# Editing a minibinder against a Roadblock/LAMTOR2 domain protein

Our target is a Roadblock/LAMTOR2 domain-containing protein from the archaeal order Nitrosopumilales, possibly just one domain of it. The site combines a partly hydrophobic helix face with a neighbouring polar loop.

Here is the target: MKTISLEQSLGISNMCQDILSINPEIHFSCYINRNGRIVESKLCDDGLITDLTSQELEMRYIQCKLQSSMNKEFEDKIGRLDYTLICREYTLEFIFPFYEGVIFVVANKNILLSDTCKKISELLNLFGFDSEVSSFR

And here is our starting binder, 93 residues long: MKKKYRITLEFKDIEPAVYDFEADPESDELADKMYDYILLFIYQNKIFASDLEEAVDILISEIESAGEKSFFADGGLQSKDGGKLKITLKKLN

Structure prediction before any mutation:
């Protein structure tokens, strides 16, 4: 059984923080792994994103992972899934495929949607878990 | 190369879920699909389960020699129902 390394955890944590820095209207970002569990998260405004209990949040994170997996069906025919957008009454939710899991982002609706999504995608493309790369000397 | 598998998910008196799927066991695809089917079952039925990484790892490691293998995951530390989730993986022809 393998656990996430400290370097991988720090890299994901830094990426979640960088996502918050893209736009002040973004107030939550996290990585949800293949098990549907949050590994790292960053919150900009305390308490703003949840009236949900801990159990309801766990189900919500599982839902995010499942939605992404279902939306990735048929990528070989209709194209790669870049992200899923959920527009709620007061918030926008973004689900970006990322390695074996997803990056989940919550923002206020007052944002430039295409610009924000492009910047998040660019950040995700720069990060990688490359455990097989080592300096050969 | 993709192979055919069946995953069966059972918890208490809930109607068992059975899914047939194809996956490449030499990549992460088999594990990813197993996780997705397990997550779907626990989401639909409000089950909290632990040991999912262990279950998937054990089932994948043994399936080629065993042909069929089961794992019993506890109902999770956050769950008070005390049940066991039975996860069965079967290699199909």
């Amino acid at each position: 059984m393998k656990t996430i390394s400290l370097e991988q955890s720090l890299g994901i944590s830094n990426m979640c923080q960088d996502i918050l820095s893209i736009n002040p209207e973004i107030h939550f970002s996290c990585y949800i792994n293949r098990n549907g569990r949050i590994v790292e998260s960053k919150l900009c405004d305390d308490g703003l994103i949840t009236d949900l209990t801990s159990q309801e949040l766990e189900m919500r994170y599982i839902q995010c992972k499942l939605q992404s997996s279902m939306n990735k069906e048929f990528e070989d025919k209709i194209g790669r899934l870049d992200y899923t957008l959920i527009c709620r009454e007061y918030t926008l939710e973004f689900i970006f495929p990322f390695y074996e899991g997803v990056i989940f982002v919550v923002a206020n609706k007052n944002i430039l949607l295409s610009d924000t999504c492009k910047k998040i995608s660019e950040l995700l493309n720069l990060f990688g878990f490359d455990s097989e790369v080592s300096s050969f000397r | 190369m993709k192979k055919k598998y069946r995953i069966t998910l059972e918890f208490k008196d809930i109607e068992p879920a059975v899914y047939d799927f194809e996956a490449d066991p030499e990549s992460d695809e088999l594990a990813d699909k197993m996780y997705d089917y397990i997550l779907l079952f626990i989401y639909q039925n409000k089950i909290f389960a632990s040991d999912l990484e262990e279950a998937v790892d054990i089932l994948i490691s043994e399936i080629e020699s065993a042909g069929e293998k089961s794992f019993f995951a506890d109902g999770g530390l956050q769950s008070k129902d005390g049940g066991k989730l039975k996860i069965t993986l079967k290699k199909l022809n």

The target's helix presents Met59, Ile62 and Leu66, bordered by Gln63, Lys65 and Ser69. Its loop runs from Arg34 to Arg37, with Glu100 nearby. The binder lays its first helix and the following loop across this surface.

Every structure and binding outcome we discuss is computed, and none is measured. We build each variant on the best design so far, the parent, and compare the two.

## K46R

We begin in the binder's loop, where Lys46 grazes target Met59, and substitute arginine. In complex with the target, K46R is predicted to enhance affinity, so we keep it. Arg46 now rests against Met59. The charge is unchanged, so the benefit probably comes from arginine's longer reach and broad, flat end.

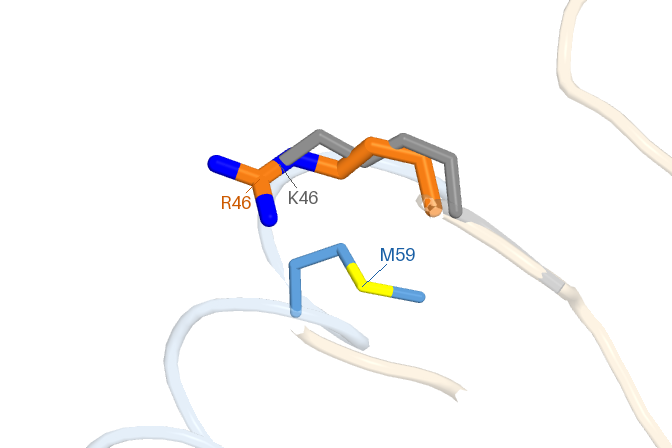
K46R beside target Met59, with the old side chain gray, the new one orange and target residues blue. Throughout, dashed lines are the polar contacts of just the one model drawn; a bond that most other predictions lack is treated as absent in the text.

## F11Y, S27D, Y43P and R46K

Binder Phe11 and Ser27 have no steady target partners. Tyr43 lies against target Ile62, Gln63 and Leu66 and hydrogen-bonds to Gln63, while Arg46 meets Met59. This variant is expected to lose a great deal of affinity, and we discard it. No reliable bound arrangement emerges. Proline removes the ring and tends to disrupt helices, making Y43P a suspect, though it is not tested alone.

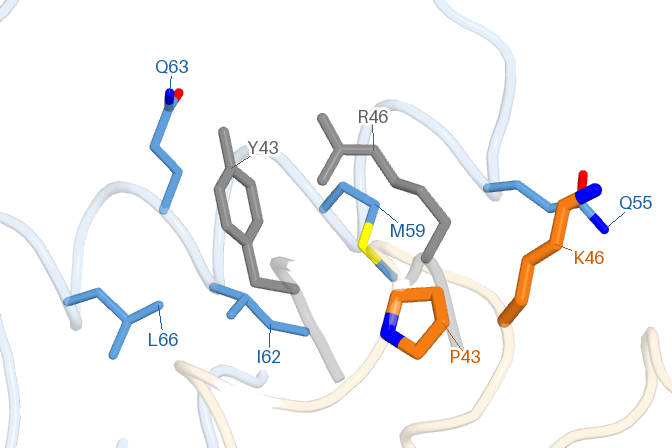
Y43P and R46K laid onto the earlier design's pose, near target Met59, Ile62, Gln63 and Leu66.

## I47R

Binder Ile47, which just brushes target Met59, becomes arginine. With this edit, the binder is predicted to bind about as before, and the parent stays. Arg47 finds no lasting partner, while neighbouring Phe48 trades target Gln55 and Met59 for Arg37, perhaps an even exchange.

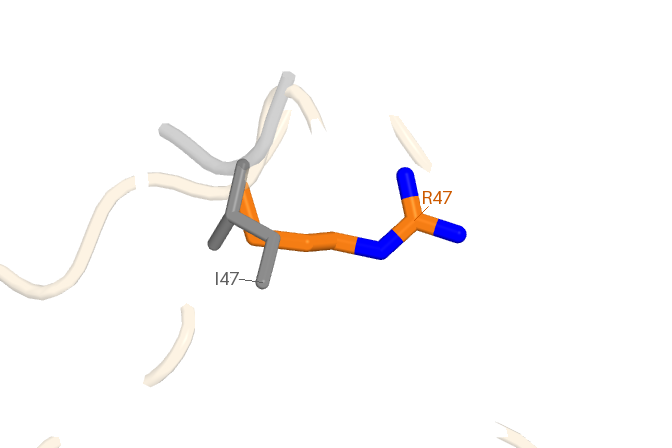
I47R, with no target residue close enough to be drawn.

## D36Q

Asp36, in the binder's first helix, forms a salt bridge with target Lys65 and a hydrogen bond with Ser69. Changing it to glutamine leads to a predicted affinity loss, so aspartate stays. Gln36 only skims the target helix, and binder Leu39 loses contact with Leu66. A short, negatively charged side chain seems to suit this spot.

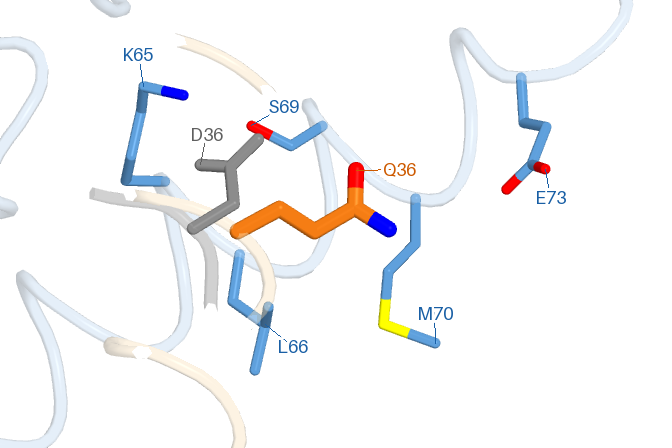
D36Q with target Lys65, Leu66, Ser69, Met70 and Glu73.

## L39N

One turn along, binder Leu39 nestles among target Asn35, Ile62, Lys65 and Leu66. Substituting asparagine is modelled as an affinity-reducing edit, and we leave it behind. Asn39 still meets Ile62 and Leu66 and hydrogen-bonds to the backbone of Asn35, but binder Tyr43 loses Ile62. The new bond probably cannot repay the cost of putting a polar group against hydrophobic neighbours.

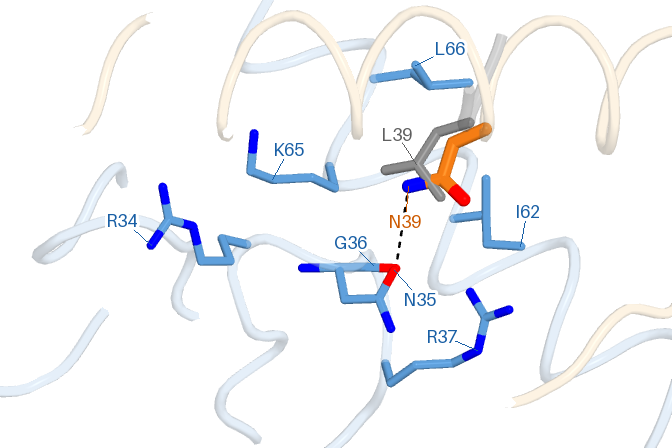
L39N among target residues including Asn35, Ile62, Lys65 and Leu66.

## A31P, D32S, Y43L and D81E

Binder Ala31 grazes target Arg34, Asp32 forms a salt bridge with it, Tyr43 sits on the target helix, and Asp81 has no steady contact. The variant is predicted to lose affinity and is dropped. Its placement is uncertain, so contacts cannot tell us why. A helical proline and the missing tyrosine are both plausible causes.

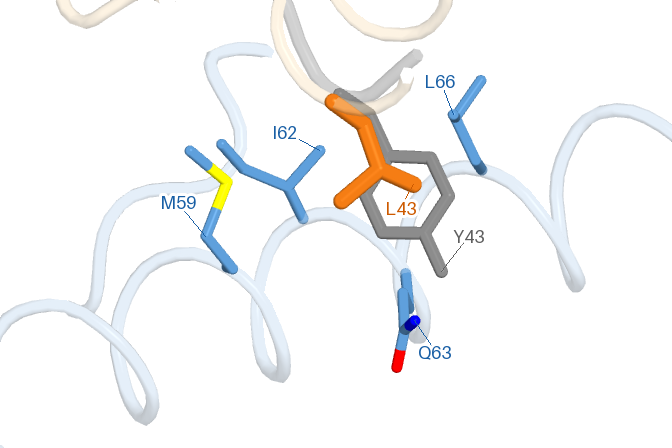
Y43L with target Met59, Ile62, Gln63 and Leu66.

## Y43M

Now we change only Tyr43, the binder's partner for target Ile62, Gln63 and Leu66. With methionine there, the binder is expected to hold the target far more loosely, so we retain tyrosine. There is no dependable model of the complex, but this single edit suggests that hydrophobicity alone is insufficient. The rigid ring, its hydroxyl, or both appear to matter.

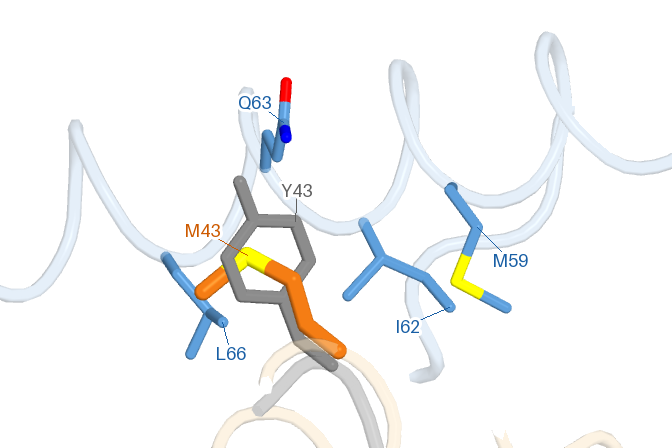
Y43M with target Met59, Ile62, Gln63 and Leu66.

## Y35V, L39F, A49E and E53L

Binder Tyr35 leans on target Arg34 and Asn35, and Leu39 spans the target's loop and helix. The backbone of binder Ala49 hydrogen-bonds to target Arg37, while Glu53, in the second helix, touches target Lys2 and hydrogen-bonds to Asn35. The result is a large predicted affinity loss, and the parent stands. The binder cannot be placed with confidence. Phenylalanine may crowd position 39, but we cannot separate the four edits.

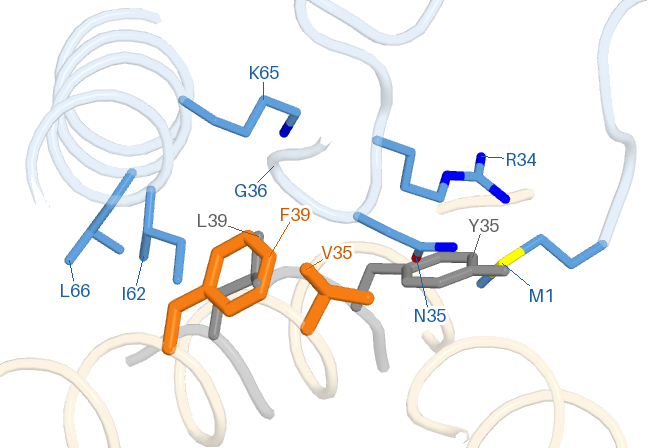
L39F and Y35V near target Arg34, Asn35, Ile62, Lys65 and Leu66.

## D32N

Binder Asp32, salt-bridged to target Arg34, becomes its neutral counterpart, asparagine. This is computed to be an affinity-enhancing edit, and it carries forward. Asn32 hydrogen-bonds to both Arg34 and Glu100 on the target. An amide can donate as well as accept hydrogen bonds, which likely suits a patch holding both charges.

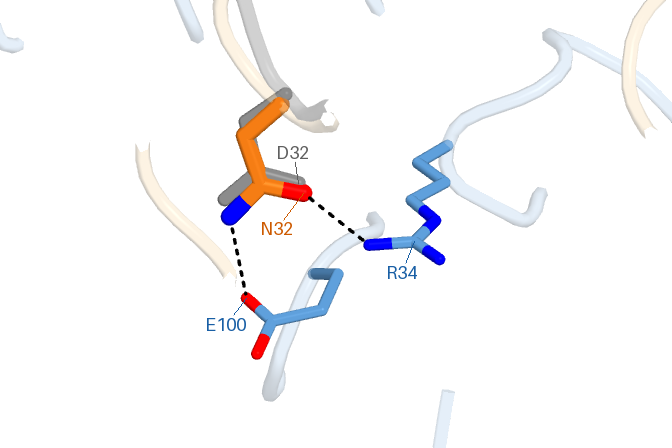
D32N with target Arg34 and Glu100.

## D28A, L39D, L40H and Y43F

All four edits fall in the binder's first helix. Asp28 sits near the like charge of target Glu100 and pairs with Arg137. Binder Leu39 and Tyr43 cover the hydrophobic patch, and Leu40 brushes target Leu66. The variant is predicted to lose much of its affinity, so we set it aside. No trustworthy pose results. Burying a charge at position 39 is probably costly, and losing the tyrosine hydroxyl may add to that.

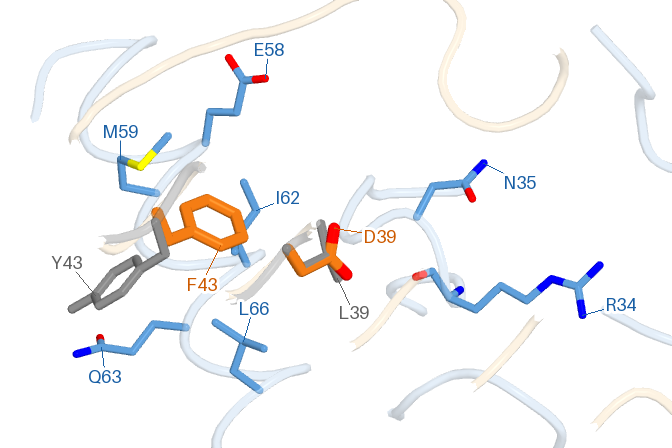
Y43F and L39D laid onto the earlier design's pose, near target Asn35, Met59, Ile62, Gln63 and Leu66.

## A31T, Y43F, F48Y and E53F

Binder Ala31 skims target Arg34, and Tyr43 hydrogen-bonds to target Gln63. Binder Phe48 rests on target Gln55, Glu58 and Met59, and Glu53 on target Met1. Once these edits are made, predicted binding is far looser, and none is kept. The bound geometry is unresolved. Y43F has now appeared in two large losses, which hints at a role for the hydroxyl without isolating it.

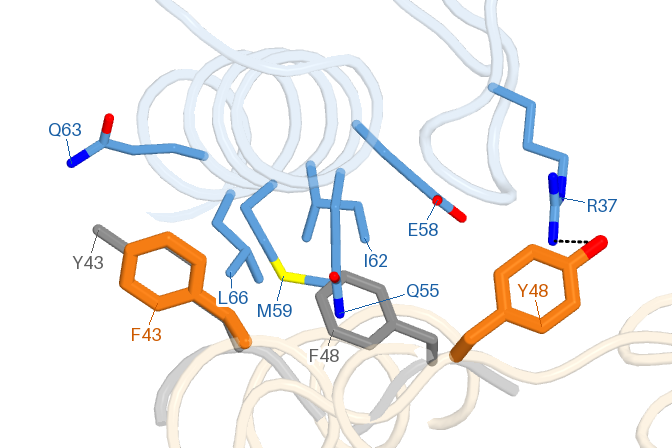
Y43F and F48Y near target Gln55, Glu58, Met59, Ile62 and Gln63.

## D28N, Y35A, D57E and I60V

Binder Asp28 still sits by target Glu100 and Arg137, and Tyr35 covers target Arg34 and Asn35. Asp57 and Ile60, in the binder's second helix, lack steady contacts. Together, the edits give a predicted affinity gain, and we have a new parent.

Asn28 hydrogen-bonds to target Glu100, Ala35 keeps contact with Arg34, and Glu57 reaches Met1, while Val60 stays out of the interface. Relief of charge repulsion would echo D32N, though the credit belongs to the group. Apparently the large ring at binder position 35 is dispensable here.

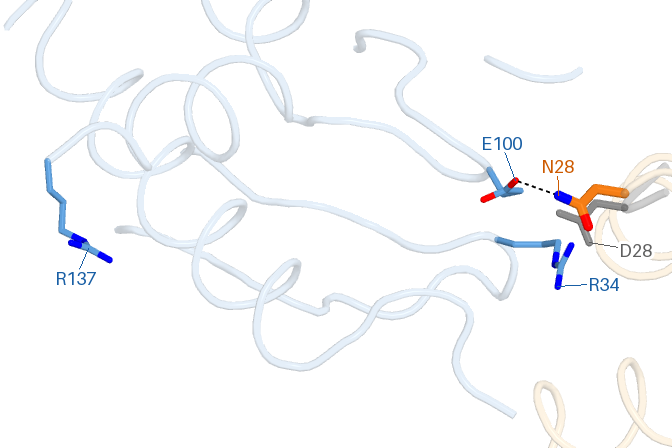
D28N with target Arg34, Glu100 and Arg137.

## I42V, E53D, I58G and Q78A

Binder Ile42 contacts target Ile62, and Glu53 contacts target Met1. Binder Ile58 has no steady partner, and Gln78 grazes target Gln55. For the complex, this set is predicted to enhance affinity, and we adopt all four edits.

Asp53 hydrogen-bonds to target Asn33 and Asn35, and binder Ala31 settles against Arg34. Val42 and Ala78 touch the target only lightly, and Gly58 remains unengaged. The new hydrogen bonds are one possible explanation, but this variant cannot single them out.

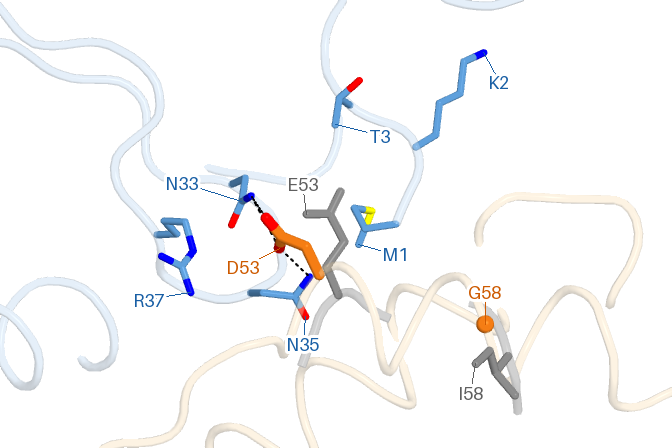
E53D and I58G with target residues including Met1, Asn33, Asn35 and Arg37.

## D53E

We return binder Asp53, bonded to target Asn33 and Asn35, to glutamate. The variant is expected to keep roughly the parent's affinity, and the parent remains. Glu53 only brushes those asparagines. Since losing the hydrogen bonds costs so little, E53D alone probably does not explain the previous gain.

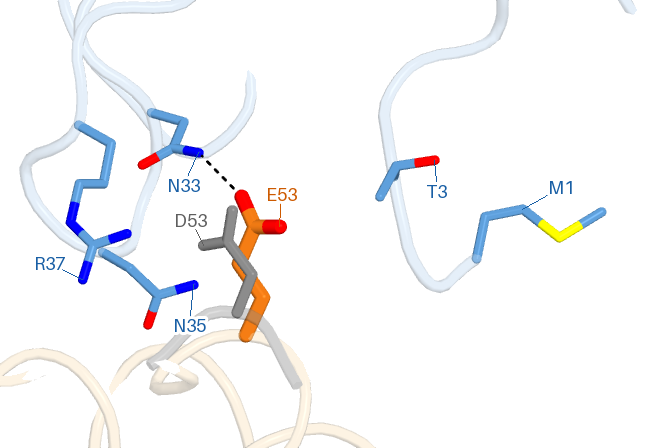
D53E with target Met1, Thr3, Asn33, Asn35 and Arg37.

## A31V, L52M, D53Q and E54D

Binder Ala31 and Leu52 sit against target Arg34 and Asn35 respectively. Asp53 bonds to the target's two asparagines, and Glu54 has no steady contact. With these edits, the binder is modelled to bind much more loosely, so we decline them. Val31 still meets Arg34, Met52 only grazes Asn35, and Gln53 keeps just the bond to Asn33. A poorer fit to the loop may contribute, but these modest shifts do not fully explain so large a loss.

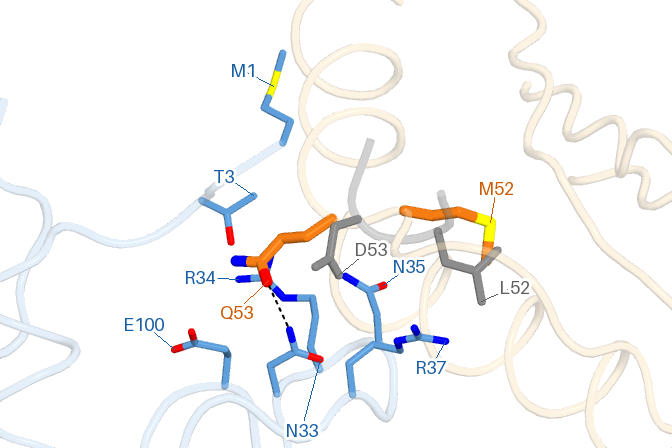
D53Q and L52M near target Asn33, Arg34, Asn35 and Arg37.

## F48D, L52A, E57D and A78D

Binder Phe48 covers target Gln55, Glu58 and Met59. Leu52 meets target Asn35, Glu57 meets Met1, and Ala78 skims Gln55. The outcome is a large predicted affinity loss, leaving the parent in place. Asp48 and Asp57 form salt bridges with target Arg37 and Arg34 respectively, Ala52 retains Asn35, and Asp78 has no partner. Exposed salt bridges may be poor compensation for lost aromatic packing, although any of the edits could contribute.

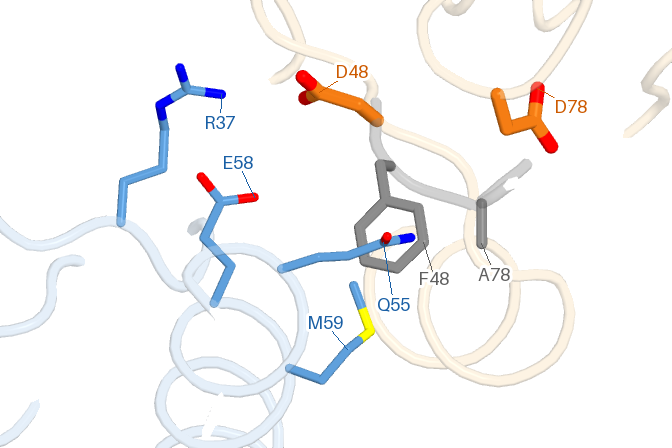
F48D and A78D with target Arg37, Gln55, Glu58 and Met59.

## A35I, Y43N, E54D and G58A

Binder Ala35 touches target Arg34, and Tyr43 spans target Met59, Ile62, Gln63 and Leu66. Binder Glu54 and Gly58 make no steady contact. This combination is predicted to reduce affinity sharply, and we drop it. Ile35 still meets Arg34, but Asn43 retains only Ile62. Shrinking position 43 is the likeliest cause, given Y43M, and new salt bridges elsewhere do not rescue the variant.

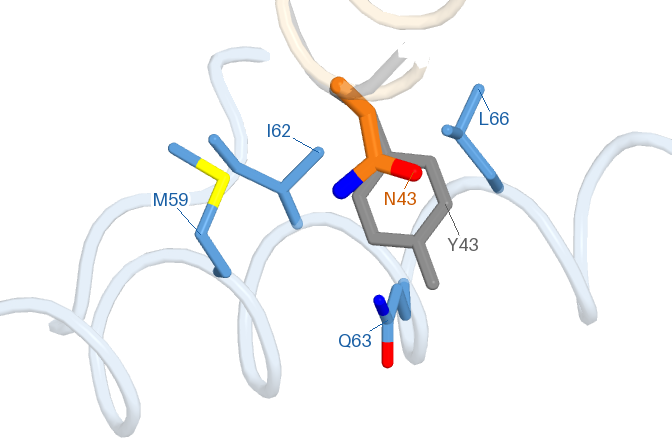
Y43N with target Met59, Ile62, Gln63 and Leu66.

## R46N

Binder Arg46, lying against target Met59, becomes asparagine. The variant is expected to lose affinity, so arginine stays. Asn46 barely reaches Met59, much like the original lysine, which supports the idea that arginine helps through packing.

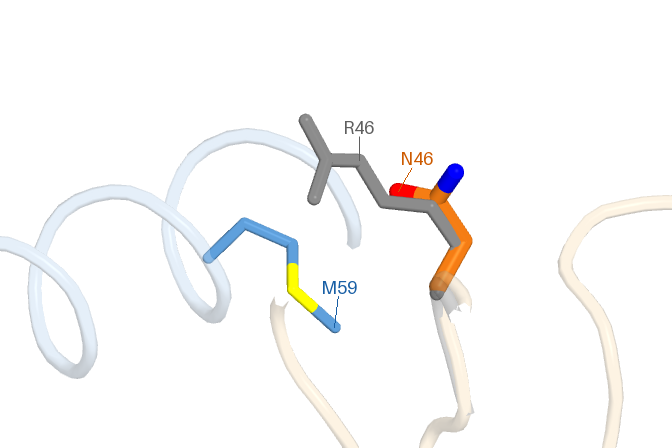
R46N with target Met59.

## The resulting design

The best design overall is the one made by I42V, E53D, I58G and Q78A, which also carries K46R, D32N, D28N, Y35A, D57E and I60V. It is predicted to bind far better than the starting binder, with a confidently modelled interface.

Here is its sequence: MKKKYRITLEFKDIEPAVYDFEADPESNELANKMADYILLFVYQNRIFASDLDEAVEGLVSEIESAGEKSFFADGGLASKDGGKLKITLKKLN

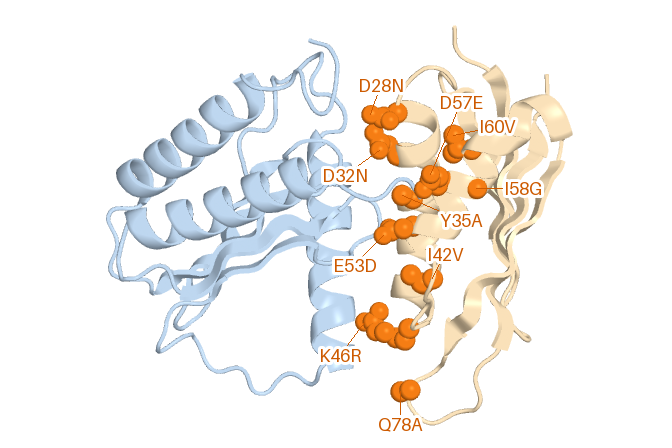
The whole final complex, with the target pale blue, the binder pale orange and side chains that differ from the start as orange spheres.

## What this target wants from a binder

Against the target's helix, the predictions favor hydrophobic packing with well-placed polar groups at its edges. Single edits support four binder residues: Tyr43, covering the hydrophobic patch and bonding to target Gln63; Leu39, against Ile62 and Leu66; Asp36, pairing with Lys65 and Ser69; and Arg46, reaching Met59. An aromatic Phe48 also appears useful, though that evidence comes from grouped edits.

Near target Arg34 and Glu100, the predictions favor a neutral amide at binder position 32, and perhaps at 28. Alanines at binder positions 31 and 35 suffice against Arg34. From the binder's second helix, Leu52 meets target Asn35, Val56 and Glu57 meet Met1, and position 53 accepts either aspartate or glutamate.

The predictions argue against replacing Tyr43, making position 39 polar, neutralizing Asp36 or shortening Arg46. They also caution against giving up packing for extra hydrogen bonds or salt bridges, since several variants gain such contacts and still lose predicted affinity.